Changing an antibody Fv against a nucleotidyltransferase domain-containing protein

The target was a nucleotidyltransferase domain-containing protein from Candidatus Chrysopegis kryptomonas.

Target sequence: MVRKWKWELYLNSIEKLAIEKLKNELLKIDGVVKVILFGSKVRGDFPRKSSIKSGESDIDILIIIEDLSSKDAVIKCVSEIELEYDIVLSPVIYTLKEYETNLKLKSPFFERIENEGISLL

Starting Fv, numbered sequentially along its heavy (H:) and light (L:) chains: VH: QVQLVESGGGSVQPGRSLRLSCEASGFTLSDSVMHWVRQPPGKGLEWVSSIIVFLDVTAYADSVKGRFTISRDNARNSLYLQMNSLRLEDTAFYYCAKNRDSDRVDDLAFAYWGQGTLVTVSS VL: QSVLTQPPSASGTPGQRVTISCSGSSSNIGSDDVYWYQQLPGTAPKLLIYRDDERPSGVPDRFSGSRSGTSASLAISGLRSEDEADYYCAAGLPGELLVLVFGTGTKVTVL

Backbone model:
């Protein structure tokens, strides 16, 4: 099936600042490999949900780490940004091996992220 | 009172480099989506490059991919276009543009434009 | 290689209605928004229409946009001498973040 999508990236000023800060702080953590925005904030090939606008829903973020040694630092970083900006983040954390394995197996979740996600790294 | 002022244009030989600047005022660059658009003299508009500044997510026209780099300096509120390996067909007025004020950051409505700066590539 | 095709010129007398077409192909237009820009002689372009038919503040309502299928149209009603300019449509590409294509441009002459 040929897939078409249209970006629907809605972010208010607070969300923009929070994501910029989160990206910069995650880059300081050894072992962070990829950071990808996905989910309702970036989805474009489905009918737009009229009740989901900027500031009204989670920001879904996939974070790929080299191995589990960085996981606690990533969780702490995300939590600190949530508190500082009073927003809700929905982090999904996988190791690089898990990510690559799921892509090889054509896992529907990871294929969707490859097609629809916005890479920050 | 958004203002965009381009500079750095000039005449260069093929294969050389130039760096264009766009100094922004009246808004915070890091909140914005910014663009470069060019227009060869007497011809139509051609989109060149864009950046979602707070994400550092960029896009380029196929004709410039690998040769041009869009970047910014948030402290100076300035956007840049580094143009390497210049060709005769890169001769154009280069405009800096900003999206309309909107929470929709992937909108392609260029609401504010600078005056343009001329780049001439000739032997 | 995506192209948005416009007639090279259009003309009318003051007070007339002028329309400008913008034709895409199935590979570059159809599901994305259409934008229109006005470029007065010797000046930078100005946003005239966004999202197919929306006008920015300060653009008179005699300018209107529409879209049907893979084609879009700009209409100028009540044509005035100050409308003499080049007009460009533009659209994004489906599945491409931030990628834009401009139309070939139409010179409007007021007779």

All structures and outcomes here were computed from predicted binding interfaces, not measured.

Round 1 paired H:Arg104Phe with L:Leu97Ala, and predicted affinity decreased sharply. H:Arg104 had sat near the like charge of target Lys6, but had also hydrogen-bonded to the Trp7 backbone and rested against Tyr10. L:Leu97 had covered target Trp7 and Ile118. The variant could not be placed reliably, so its contacts were unknown.

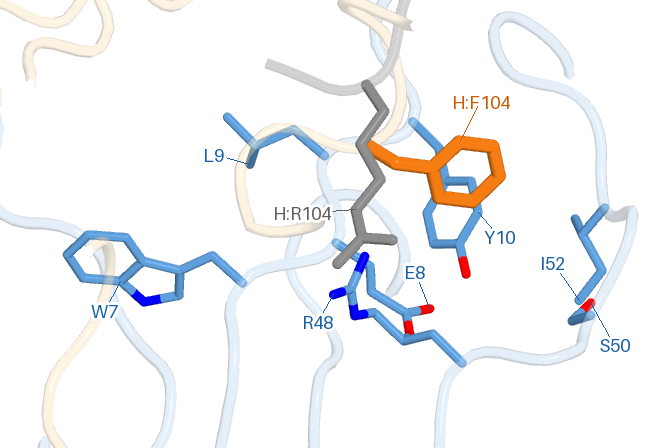
H:Arg104Phe near target Trp7, Glu8 and Tyr10, with the old side chain gray, the new one orange and target residues blue. In every panel, a dashed line is a polar contact in that particular model; some don't hold up in repeat predictions, and the text doesn't count them.

Round 2 combined H:Arg104Phe with L:Glu96Gly and greatly underperformed the start in silico. L:Glu96 had only grazed target Trp7. Losing the arginine's hydrogen bond or loosening CDR-L3 with glycine may have hurt, but no dependable structure showed which.

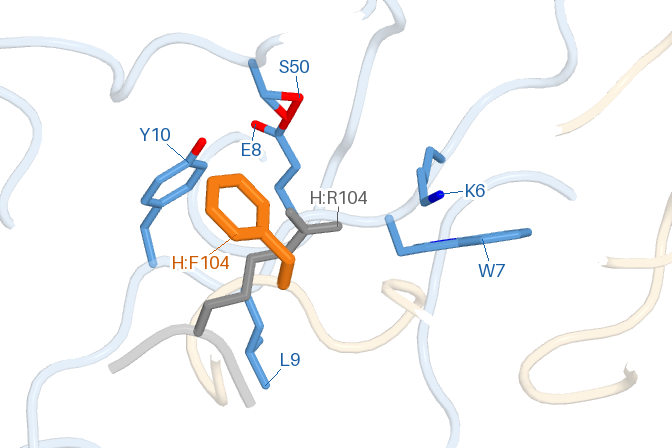
H:Arg104Phe beside target Lys6, Trp7 and Tyr10.

In round 3, H:Asp31Ala and H:Asp103Phe made binding far less likely, by the model. H:Asp31 had bonded to target Lys16 through its backbone, which alanine could in principle preserve. H:Asp103 had paired backbones with target Leu11, touched Asn12 and hydrogen-bonded to Ser54. A bulky ring may have suited that polar spot poorly, though the new pose was uncertain.

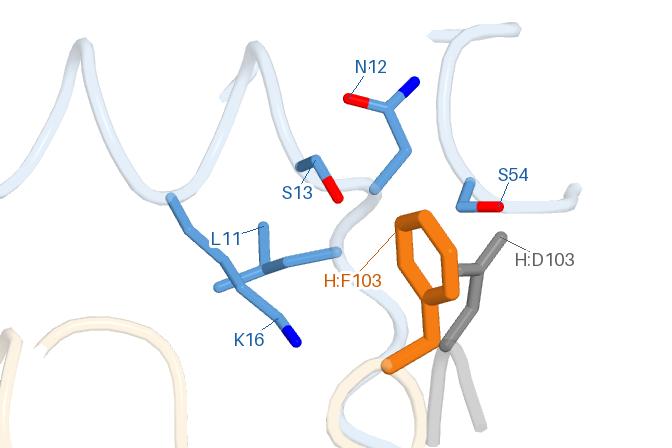
H:Asp103Phe laid onto the earlier pose, near target Leu11, Asn12 and Ser54.

Round 4 tried H:Arg104Phe with L:Asp33Leu, and predicted affinity fell steeply. Leucine could not keep the salt bridge from L:Asp33 to target Lys6, nor phenylalanine the arginine's bond to Trp7. The modelled complex was too uncertain to reveal any replacements.

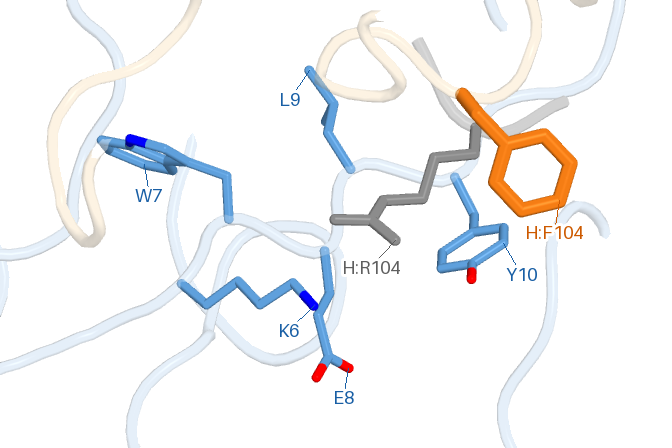
H:Arg104Phe superimposed on the earlier pose, along target Lys6 to Tyr10.

Round 5 brought H:Phe54Asp and H:Arg104Met, which underperformed badly in silico. H:Phe54 had lain against target Leu11, Lys16 and Glu20. Aspartate plausibly gave up that packing and brought negative charge near Glu20, while methionine lacked arginine's hydrogen-bond donors. No trustworthy pose emerged.

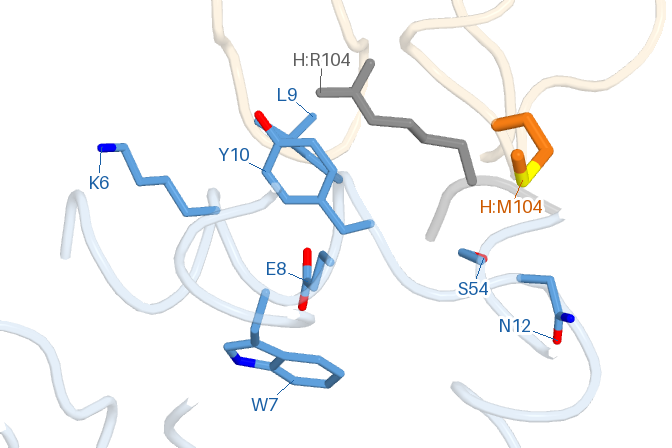
H:Arg104Met near target Lys6, Trp7 and Tyr10.

With H:Asp106Arg and L:Asp32Lys in round 6, the model found binding much less likely. H:Asp106 had nestled along target Trp7 to Leu9, bonding to the Glu8 and Leu9 backbone, and L:Asp32 had brushed Lys6. Both charge reversals faced a lysine-rich segment, so repulsion was a possible cause, although the geometry was unresolved.

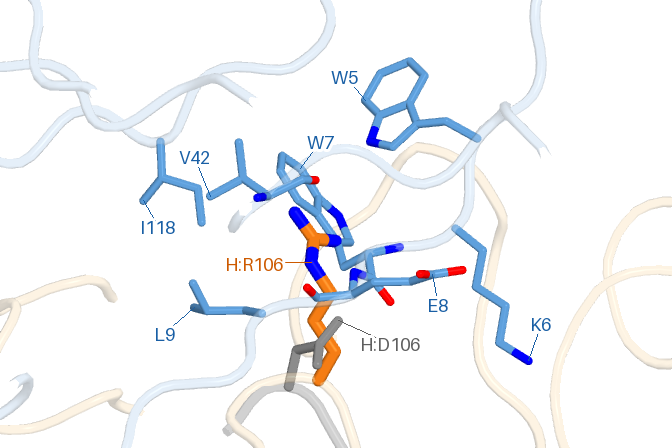
H:Asp106Arg laid onto the earlier pose, beside target Trp7, Glu8 and Leu9.

Round 7 introduced L:Glu96Gln and L:Leu97Ile, and predicted affinity decreased. Both original residues had met target Trp7, the glutamate only lightly, and the leucine also reached Ile118. Isoleucine branches closer to the backbone and might have fitted differently, but without a reliable pose the contacts did not explain the loss.

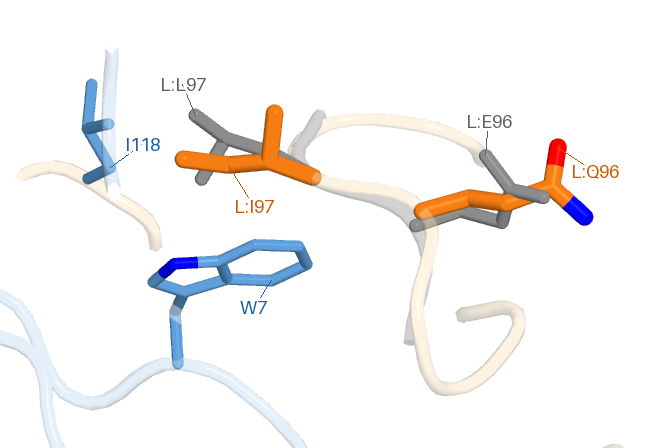
L:Glu96Gln and L:Leu97Ile with target Trp7 and Ile118.

Round 8, H:Phe54Trp with H:Leu55Arg, fell far behind the start in silico. H:Leu55 had leaned on target Leu37 and Leu120 while its backbone bonded to Lys23. The variant's placement was unclear, but a charge on that greasy patch, or a larger ring next door, could have spoiled the fit.

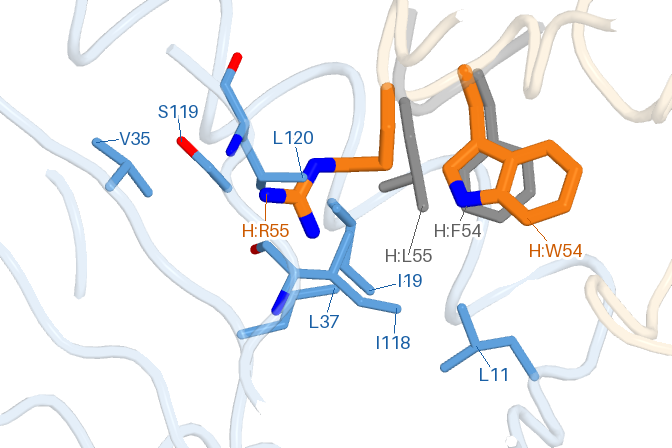
H:Phe54Trp and H:Leu55Arg overlaid on the earlier pose, near target Leu11, Leu37 and Leu120.

Round 9 joined H:Arg104Phe to H:Asp106Asn, and predicted affinity increased, making this the best design so far. The phenylalanine lay against target Glu8 and Tyr10, with no positive charge to oppose Lys6. The asparagine bonded to the target's Trp7 backbone instead of Glu8 and Leu9. Elsewhere, the H:Ser102 backbone gained a bond to target Lys16 and L:Asp33 a salt bridge to Arg48, while H:Asp103 lost its bond to Ser54.

H:Arg104Phe had fared poorly with other partners. Asparagine's side chain can donate a hydrogen bond, so it may have taken over the arginine's hold on Trp7, though neither change was tested alone. Both were carried forward.

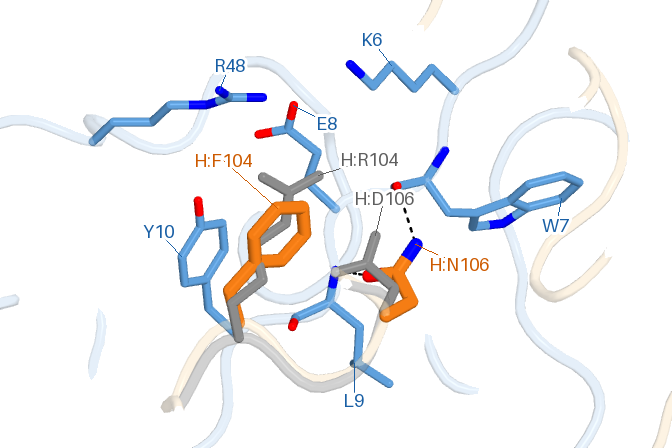
H:Arg104Phe and H:Asp106Asn along target Lys6 to Tyr10.

Round 10 added L:Asp33Leu and L:Leu97Ala, and greatly underperformed the round 9 design in silico. The changes removed the charge that bridged to target Lys6 and Arg48 and shortened the side chain against Trp7 and Ile118. Weakening both anchors may have been too costly, and no credible pose was found.

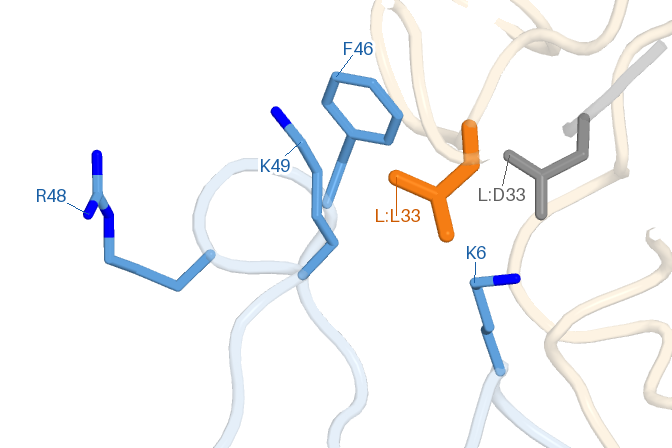
L:Asp33Leu near target Lys6, Arg48 and Lys49.

In round 11, H:Ser102Trp and L:Gly95Ile lowered predicted affinity drastically. Both original residues had hydrogen-bonded through their backbones, to target Lys16 and Trp5 respectively. Large side chains may have blocked such close approaches, though the structure was too doubtful to tell.

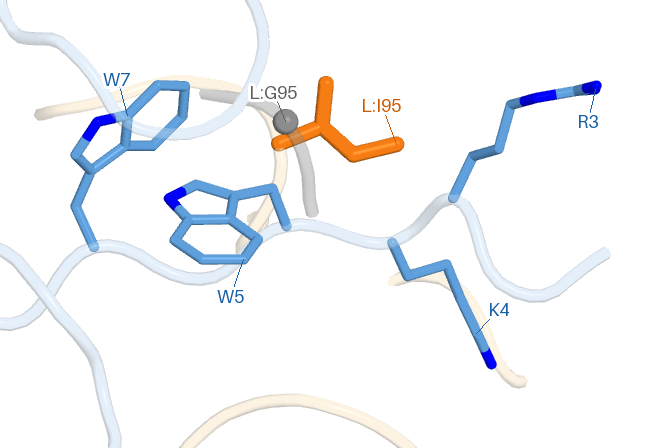
L:Gly95Ile laid onto the earlier pose, near target Lys4, Trp5 and Trp7.

Round 12 combined L:Asp33Leu with L:Glu96Gly and outperformed the best design so far in silico, so both were kept. The binder shifted on the target. L:Leu33 rested against target Lys49 in place of the old salt bridges, and the faint contact at light position 96 moved from Trp7 to Asn115. L:Arg51 gained a salt bridge to target Glu8, whereas H:Phe54 left Glu20, L:Pro94 left Lys4 and L:Gly95 lost its backbone bond to Trp5. Each change had appeared in losing pairs, so the benefit probably depended on this new arrangement.

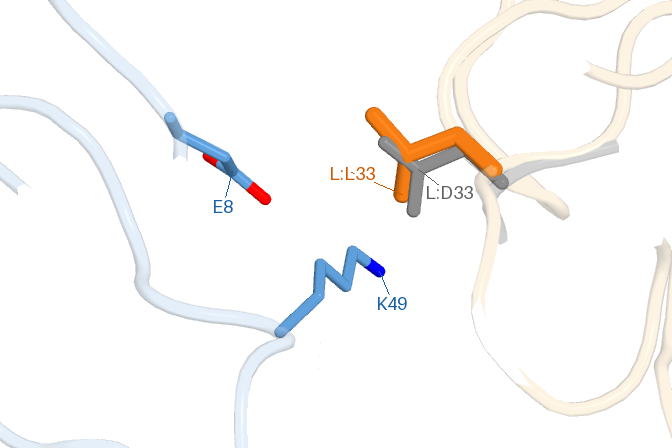
L:Asp33Leu near target Glu8 and Lys49, with the old binder laid onto the new pose.

Round 13 tested H:Phe104Met and L:Leu97Asp, leaving the design far less likely to bind, by the model. Methionine still met target Glu8 and Tyr10, while the aspartate traded contact with Ile118 for packing and hydrogen bonds at Trp7. The pose moved, restoring contacts with target Glu20, Asn12 and Ser54 but breaking the bond from H:Asp31 to Lys16. These contacts did not readily explain the drop; burying a charge or losing the aromatic ring may have outweighed the gains.

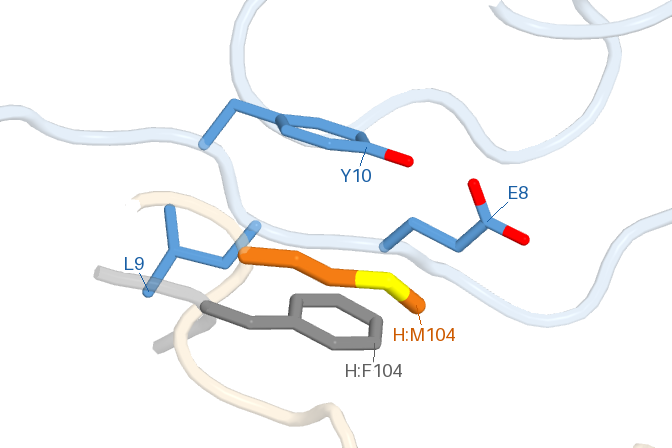
H:Phe104Met beside target Glu8, Leu9 and Tyr10.

With L:Leu93Gly and L:Leu97Ala in round 14, predicted affinity rose above that of the round 12 design, and both were kept. Light position 93 only skimmed target Lys6 before and after. L:Ala97 gave up the leucine's packing against target Ile118, making just glancing contacts there and nearby. Meanwhile H:Asn106 settled against Ile118 and H:Val57 against Leu120. Trimming CDR-L3 may have let the heavy chain approach, in a setting that L:Leu97Ala had lacked in rounds 1 and 10.

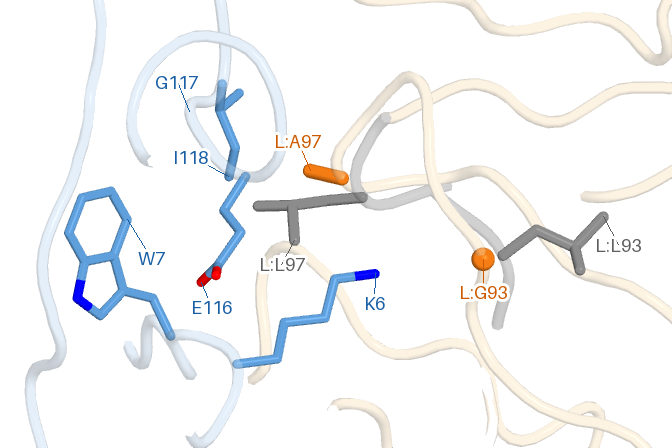
L:Leu93Gly and L:Leu97Ala near target Lys6, Trp7 and Ile118.

The round 14 design was the best overall, with a confidently modelled interface and far higher predicted affinity than the start. It carried H:Arg104Phe, H:Asp106Asn, L:Asp33Leu, L:Leu93Gly, L:Glu96Gly and L:Leu97Ala.

Final sequences: VH: QVQLVESGGGSVQPGRSLRLSCEASGFTLSDSVMHWVRQPPGKGLEWVSSIIVFLDVTAYADSVKGRFTISRDNARNSLYLQMNSLRLEDTAFYYCAKNRDSDFVNDLAFAYWGQGTLVTVSS VL: QSVLTQPPSASGTPGQRVTISCSGSSSNIGSDLVYWYQQLPGTAPKLLIYRDDERPSGVPDRFSGSRSGTSASLAISGLRSEDEADYYCAAGGPGGALVLVFGTGTKVTVL

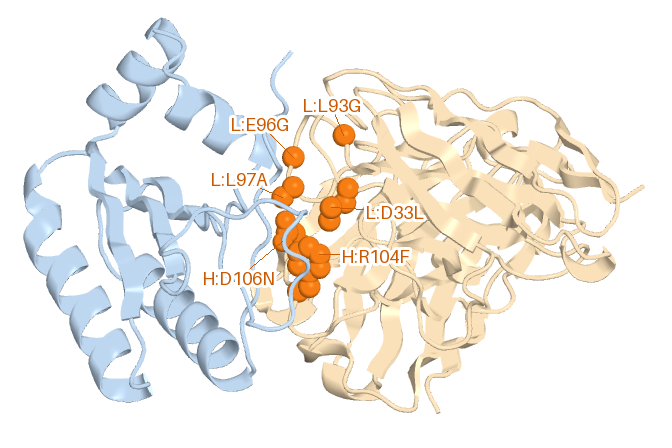
The final complex, with the target pale blue, the binder pale orange and side chains that differ from the start as orange spheres.

The predictions favored a CDR-H3 that followed the target's backbone, with H:Asp103 and H:Val105 pairing with Leu11 and Leu9, an aromatic H:Phe104 against Glu8 and Tyr10, and a neutral amide, H:Asn106, bonding to Trp7 and Leu9. They also favored a hydrophobic CDR-H2, with H:Ile52, H:Leu55 and H:Val57 covering target Ile118 and Leu120, and H:Phe54 against Lys16. Complementary charges completed the interface: H:Asp101 and H:Asp103 with target Arg43, L:Asp32 with Lys6, L:Arg51 with Glu8 and L:Asp53 with Lys49.

Small residues at light positions 93, 96 and 97, and leucine at 33, were favored only in particular combinations. Judging from paired changes, the model disfavored charge at heavy positions 54 and 55 or light position 97, positive residues at heavy 106 and light 32, and bulk at heavy 102 and 103 or light 95.